# Mutating a nanobody against a RelE/ParE family toxin

The target is a type II toxin-antitoxin system RelE/ParE family toxin from Mucilaginibacter terrigena. Its site combines hydrophobic strand residues with loops rich in charged side chains. Every structure, gain, loss and neutral effect described here is a computational estimate, not a measurement.

Target sequence: MLEGKKQVDAYSIKLDKLFKESFDIIAISPEIGKPTDFPLVRIKIIRDYLIYYRTMDDAIEILTVLDSRRAPKKLDL

Starting nanobody: QVQLVESGGGLVQAGASLRLSCAASGSISDNDVYKMGWYRQAPGKQRELVAAINSDDGYTNYADSVKGRFTISRDRAKNMVYLQMNSLKPEDTAVYYCNFRRFYLLGVEDSWGQGTQVTVSS

Folding the sequences together gives this model.
Amino acid sequence: MLEGKKQVDAYSIKLDKLFKESFDIIAISPEIGKPTDFPLVRIKIIRDYLIYYRTMDDAIEILTVLDSRRAPKKLDL
Amino acid sequence: QVQLVESGGGLVQAGASLRLSCAASGSISDNDVYKMGWYRQAPGKQRELVAAINSDDGYTNYADSVKGRFTISRDRAKNMVYLQMNSLKPEDTAVYYCNFRRFYLLGVEDSWGQGTQVTVSS
């Protein structure tokens, strides 16, 4: 949760297509993102966007998507 | 912590070219997700993005005001980033700062160079 600082993830028809394609790539190859200090959580940058996700036995869970140019200094996840 | 050292600024006439260089050193891992780039700040104005390049896919961004004139590039082996500035205009006069933006699970960390002055006379 982003208290007192609003960082808006913008969606549009073009952005929806980009995100769906990016999620498909991650689902096929979950290891392409970089590991974090938190178990099973990875970050992948694709063009302008950061995709934070968790790997599971049979799926991935998209935690958040942020604009890398406007990402807040702190994230509450 | 990442340290950044810029070079290549100076005084030039309008229409000239300059090439800025930035060397990054310190704690940089193959597992880091980051962008390197250049911001600039003219007197009385806010610092603005000029150009940036992604660590992973090499995707680049440019401010509209510099598209077609400036080119960002990198040398991955040396952790260097370059800004080739062609067709310089007086409006490009500013202090240019190298930036290293690292993305963590719980936040974003920016490292900045000391800045290098670029002055374009008419």
């Amino acid at each position: 949760m982003l208290e007192g600082k609003k960082q808006v993830d913008a969606y549009s028809i073009k952005l929806d297509k980009l995100f769906k394609e990016s999620f498909d790539i991650i689902a096929i190859s979950p290891e392409i993102g970089k590991p974090t200090d938190f178990p099973l959580v990875r970050i992948k940058i694709i063009r302008d966007y950061l995709i934070y996700y968790r790997t599971m036995d049979d799926a991935i869970e998209i935690l958040t998507v942020l604009d890398s140019r406007r990402a807040p200094k702190k994230l509450d996840l | 912590q990442v340290q950044l050292v810029e070079s290549g600024g100076g005084l030039v006439q309008a229409g000239a070219s300059l090439r800025l260089s930035c060397a990054a050193s310190g704690s940089i891992s193959d597992n880091d997700v980051y962008k390197m780039g250049w911001y600039r700040q003219a007197p009385g104005k806010q610092r603005e993005l000029v150009a940036a390049i992604n660590s992973d896919d090499g995707y680049t961004n440019y401010a509209d005001s510099v598209k077609g004139r400036f080119t960002i590039s990198r040398d991955r082996a040396k952790n260097m980033v370059y800004l080739q500035m062609n067709s310089l205009k007086p409006e490009d006069t500013a202090v240019y700062y190298c930036n290293f933006r690292r993305f963590y699970l719980l936040g974003v960390e920016d490292s900045w160079g000391q800045g290098t002055q670029v002055t374009v006379s008419s």

Numbering is sequential along each chain. The nanobody's CDR1 lies against target K34, P35, I43 and I45, its CDR2 against K44, I45, R47 and D48, and its CDR3 against a patch including F38, L50, Y52 and L77. Mutations are always in the binder, and each mutant is compared with its parent, the best design so far.

## Y59Q

In CDR2, Y59 rests against target R47. Y59Q is predicted to bind far worse than the parent. No reliable pose emerges, perhaps because glutamine lacks a flat ring to lay against arginine.

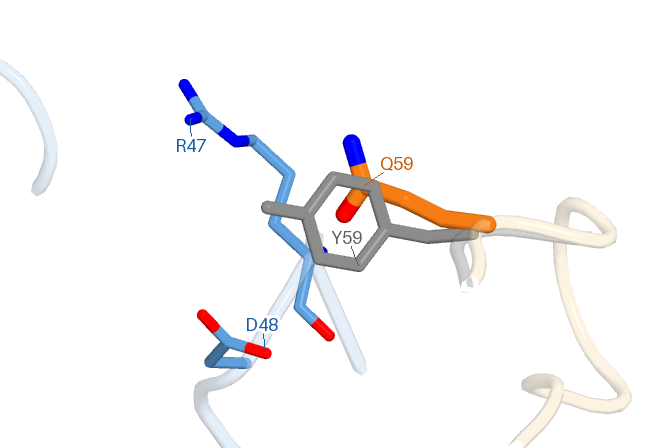
Y59Q overlaid on the parent's pose near target R47 and D48, with the old side chain gray, the new one orange and target residues blue. Only one of the repeated predictions is pictured each time, with dashes for its possible hydrogen bonds; the text follows the consensus of the predictions, so the two can differ.

## Y59T

Threonine replaces the same tyrosine beside target R47. Grafting Y59T onto the parent greatly loosens its modelled grip. The pose is again uncertain, and a short, branched side chain probably cannot cover the arginine.

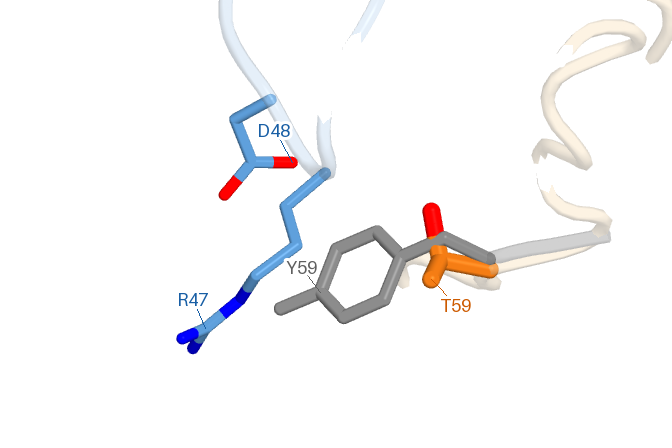
Y59T overlaid on the parent's pose near target R47 and D48.

## L106H + G107Y

In CDR3, L106 grazes target K74 and L75, while G107 has no steady contact. The pair is expected to strengthen the complex and becomes the parent. H106 forms a backbone-to-backbone hydrogen bond with target L75, and Y107 only brushes K73 through L75. The loop may sit better, though neither mutation can be credited alone.

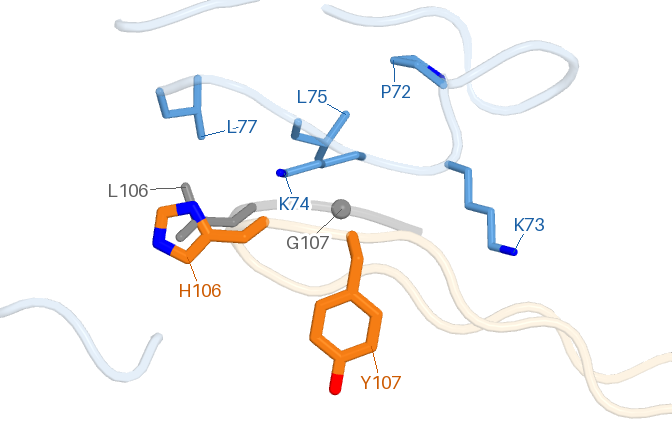
L106H + G107Y beside target P72 through L75 and L77.

## Y59K + Y104R

Y59 contacts target R47, and the backbone of Y104 hydrogen-bonds to target Y52. With the parent as baseline, these mutations sharply lower predicted affinity. No dependable pose results. Lysine could repel R47, but the arginine at 104 may also contribute.

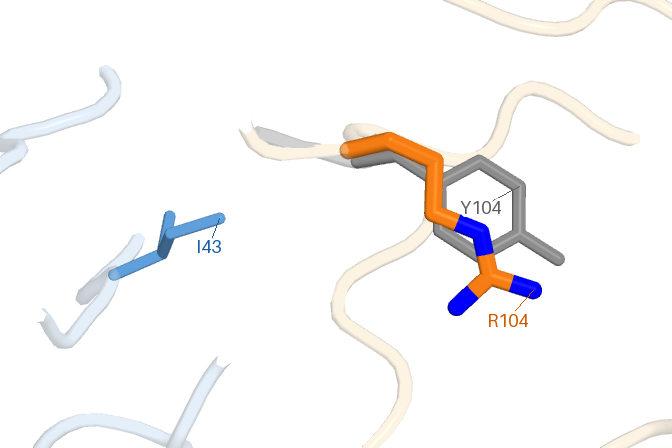
The Y104R mutation near target I43.

## D30Y

The backbone of D30 in CDR1 hydrogen-bonds to target K34. D30Y produces much weaker computed binding. The mutant has no trustworthy pose, a loss that a backbone contact alone does not explain.

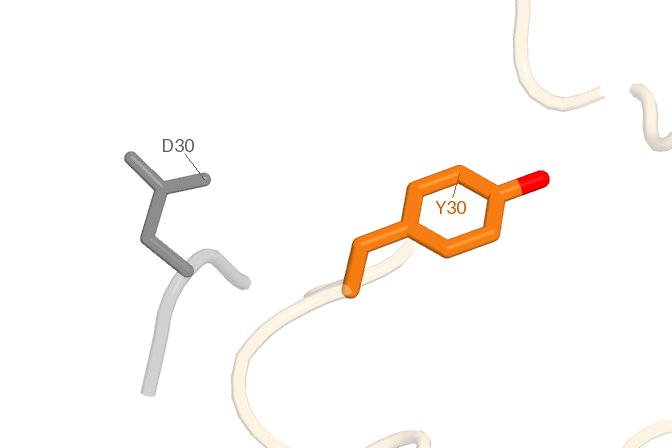
D30Y overlaid on the parent's pose, with no target residue close enough to draw.

## N31D + H106L

N31 lies against target P35, and H106 bonds to target L75 through the backbone. The predicted verdict is worsened binding. D31 and L106 preserve both contacts, leaving the cause unclear but showing that the L75 bond does not require histidine.

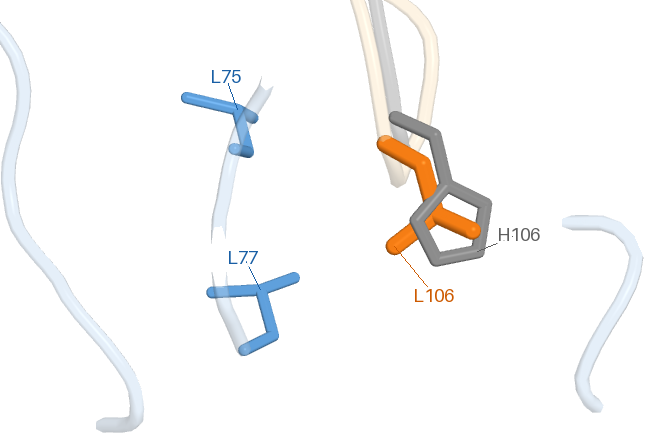
The H106L mutation beside target L75 and L77.

## L105E + H106L

L105 nestles against target F38 and L77, next to the bond between H106 and target L75. In the model, this mutant is a regression from the parent. L106 keeps that bond and touches F38, but binder V108 loses its backbone bond to target K73. E105 gives up L77 and hydrogen-bonds to the backbone of target D37, near its negative side chain. Repulsion and lost hydrophobic contact plausibly outweigh the new bond.

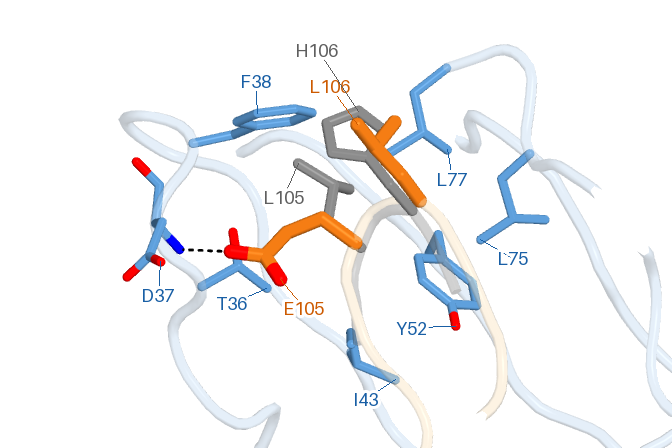
L105E + H106L among target T36, D37, F38, L75 and L77.

## L105P + V108T

L105 contacts target F38 and L77, while V108 shares a backbone hydrogen bond with target K73. Introducing both mutations improves the modelled grip, and they are carried forward.

P105 sits against target T36 and F38, and T108 keeps the K73 bond while adding one to the backbone of P72. Binder F103 now reaches target A71, and H106 reaches F38. Proline may stiffen the loop while threonine supplies a useful hydroxyl, but their effects are not separated.

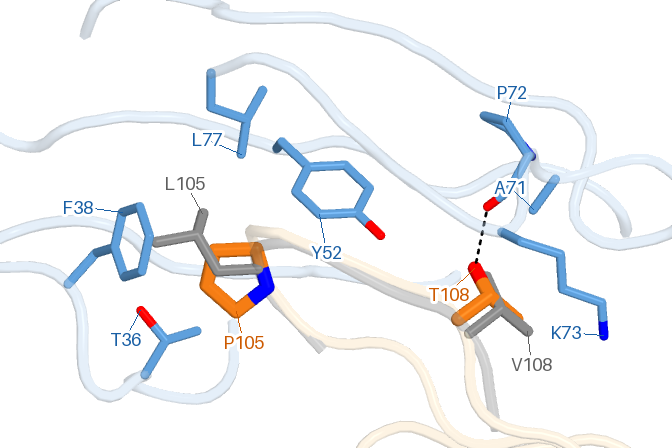
L105P + V108T with target T36, F38, A71, P72 and K73.

## Y59F + H106Q

Y59 touches target R47 and D48 in this parent, and H106 engages target F38 and L75. The pair is expected to weaken the complex. F59 retains R47 but not D48, and Q106 retains F38 but loses the L75 bond, offset by a new contact between binder T108 and target A71. Either loss could matter. A pose survives here, consistent with the value of a ring at 59.

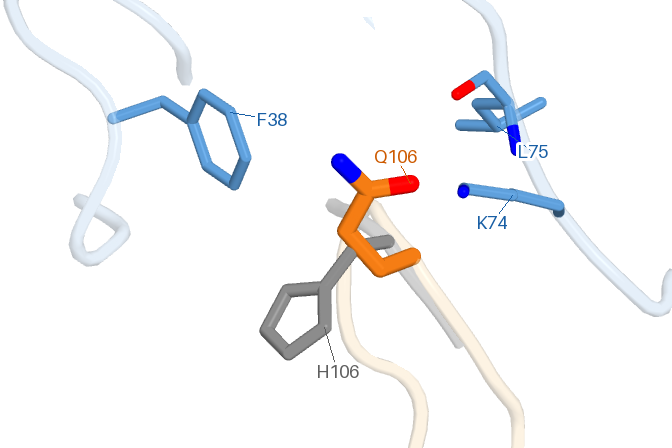
The H106Q mutation near target F38, K74 and L75.

## Y104S

Y104 hydrogen-bonds through its backbone to target Y52. Y104S raises predicted affinity above baseline and joins the parent. Serine keeps the bond, while P105 gains contact with target L77 and H106 gains a hydrogen bond to target D37. Removing the bulky ring probably lets these neighbors settle closer.

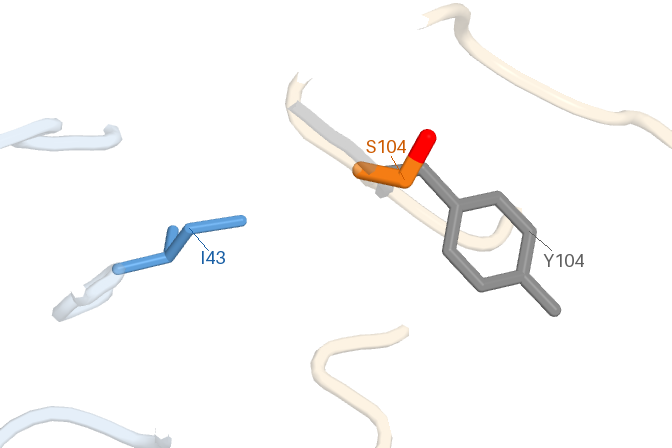
Y104S near target I43.

## H106G + T108V

H106 engages target D37, F38 and L75, while T108 touches A71 and hydrogen-bonds to the backbones of P72 and K73. The mutations produce far weaker computed binding.

Glycine keeps only the L75 bond, valine trades the P72 bond for nonpolar contact, and P105 leaves target L77. Binder R101 gains a bond to the backbone of target S68, which apparently cannot compensate for the lost side-chain interactions.

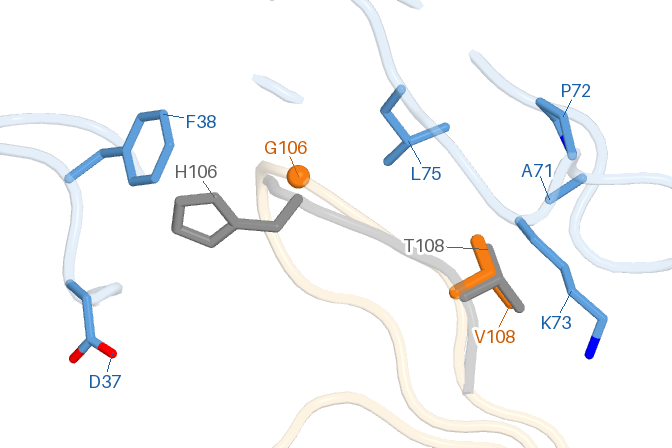
H106G + T108V with target D37, F38, A71, P72, K73 and L75.

## S104Y + P105L

S104 bonds to target Y52, and P105 lies against target T36, F38 and L77. For this double reversion, the predicted verdict is much worse binding. The restored residues keep those contacts and R101 bonds to the backbone of target S68, but H106 loses both D37 and F38. Serine and proline therefore seem to help by positioning their neighbor.

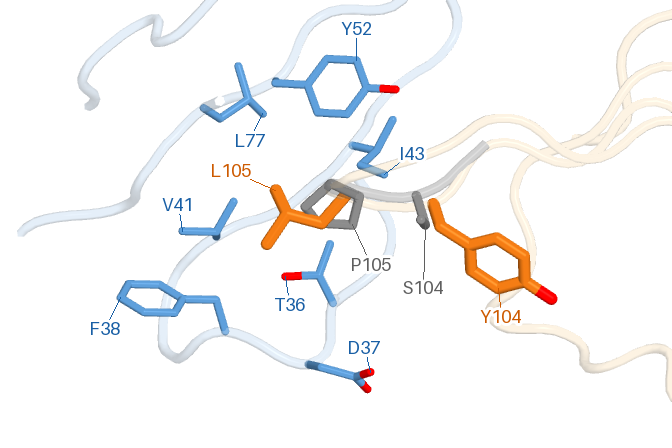
S104Y + P105L near target T36, D37, F38, Y52 and L77.

## N31Y + F103V

N31 touches target P35, and F103 spans target L50, S68 and A71. Modelled binding falls far below the parent's, with no convincing pose. Valine may underfill the space left by phenylalanine, or tyrosine may crowd P35.

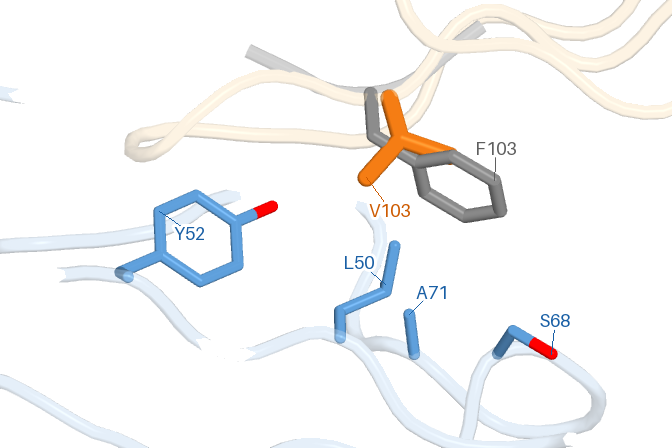
F103V overlaid on the parent's pose near target L50, Y52, S68 and A71.

## R101N + Y107G

R101 hydrogen-bonds to the backbone of target R69, while Y107 only skims target K73 through L75. Grafting in this pair improves the predicted grip, making it the parent.

N101 and G107 make only glancing contacts, and T108 now bonds to target P72 through its own backbone instead of its side chain. Less bulk or less positive charge may suit this basic region, though the contacts do not settle the reason.

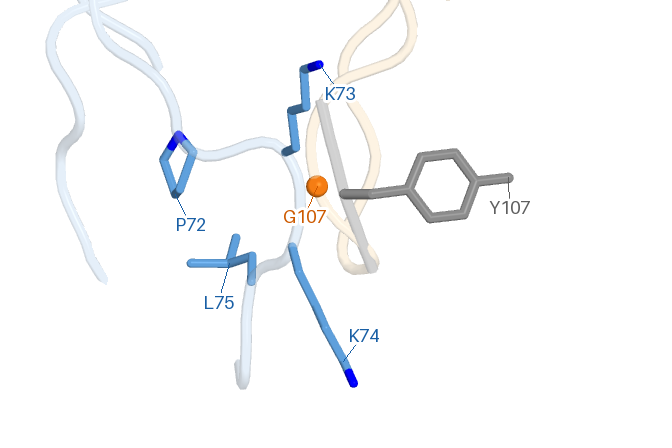
The Y107G mutation beside target P72 through L75.

## S104Y + H106G

S104 bonds to target Y52, and H106 engages target D37, F38 and L75. These mutations are expected to weaken the complex. The backbone bonds to Y52 and L75 persist, but the D37 and F38 contacts vanish, as does the bond from T108 to target P72. This again suggests that the histidine side chain matters.

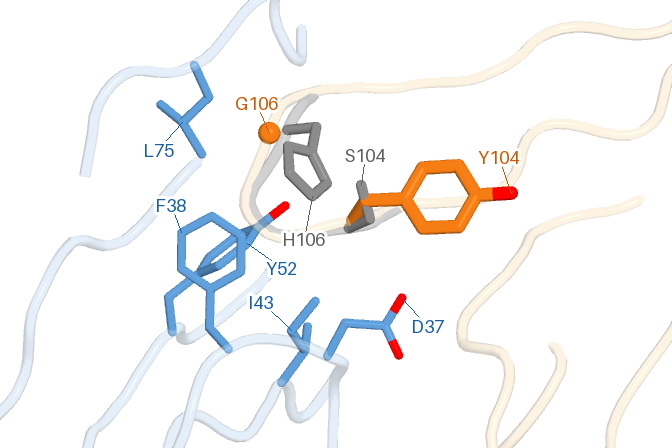
S104Y + H106G with target D37, F38, Y52 and L75.

## N61Y

In CDR2, N61 hydrogen-bonds to target D48. N61Y keeps predicted affinity near baseline, so the parent stays. Tyrosine loses that bond and just grazes target R69, while T108 exchanges its A71 contact for a bond to the backbone of P72. The D48 bond appears dispensable.

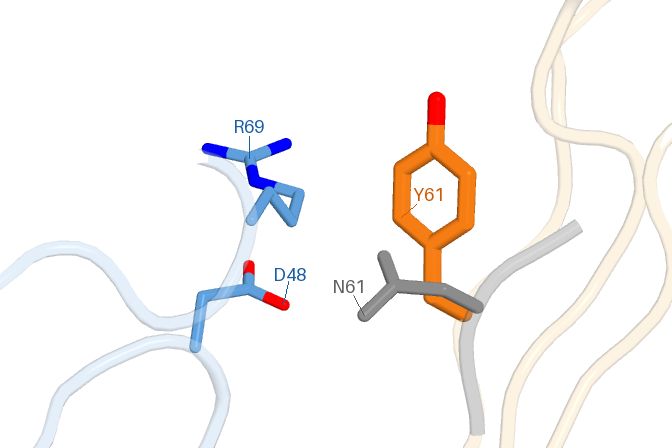
N61Y near target D48 and R69.

## What this target wants from a binder

The best design carries R101N + Y104S + L105P + L106H + V108T, with glycine restored at 107. It has a confidently modelled interface and is predicted to bind far better than the starting nanobody.

Final sequence: QVQLVESGGGLVQAGASLRLSCAASGSISDNDVYKMGWYRQAPGKQRELVAAINSDDGYTNYADSVKGRFTISRDRAKNMVYLQMNSLKPEDTAVYYCNFNRFSPHGTEDSWGQGTQVTVSS

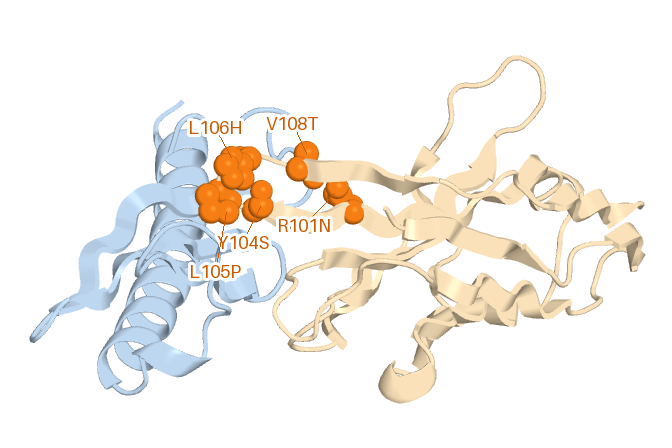
The final complex, with the target pale blue, the binder pale orange and side chains that differ from the start as orange spheres.

The predictions favor keeping binder D30 and N31 beside target K34 and P35, and an aromatic residue, preferably tyrosine, at 59 against target R47. Binder V33, K35, N54 and D56 cover target I45, although they remain untested. Position 61 appears more tolerant.

In CDR3, they favor a large hydrophobic residue at 103 against target L50 and A71, a small serine at 104 whose backbone meets Y52, and proline at 105 against T36, F38 and L77. Histidine at 106 reaches target D37 and F38, and threonine at 108 follows A71 through K73, with asparagine at 101 and glycine at 107 completing the loop. Among these CDR3 choices, only S104 is supported by a single mutation.

The predictions argue against removing the ring at 59, placing tyrosine at 30 or 104, putting a negative charge at 105 beside target D37, and stripping the side chain from 106.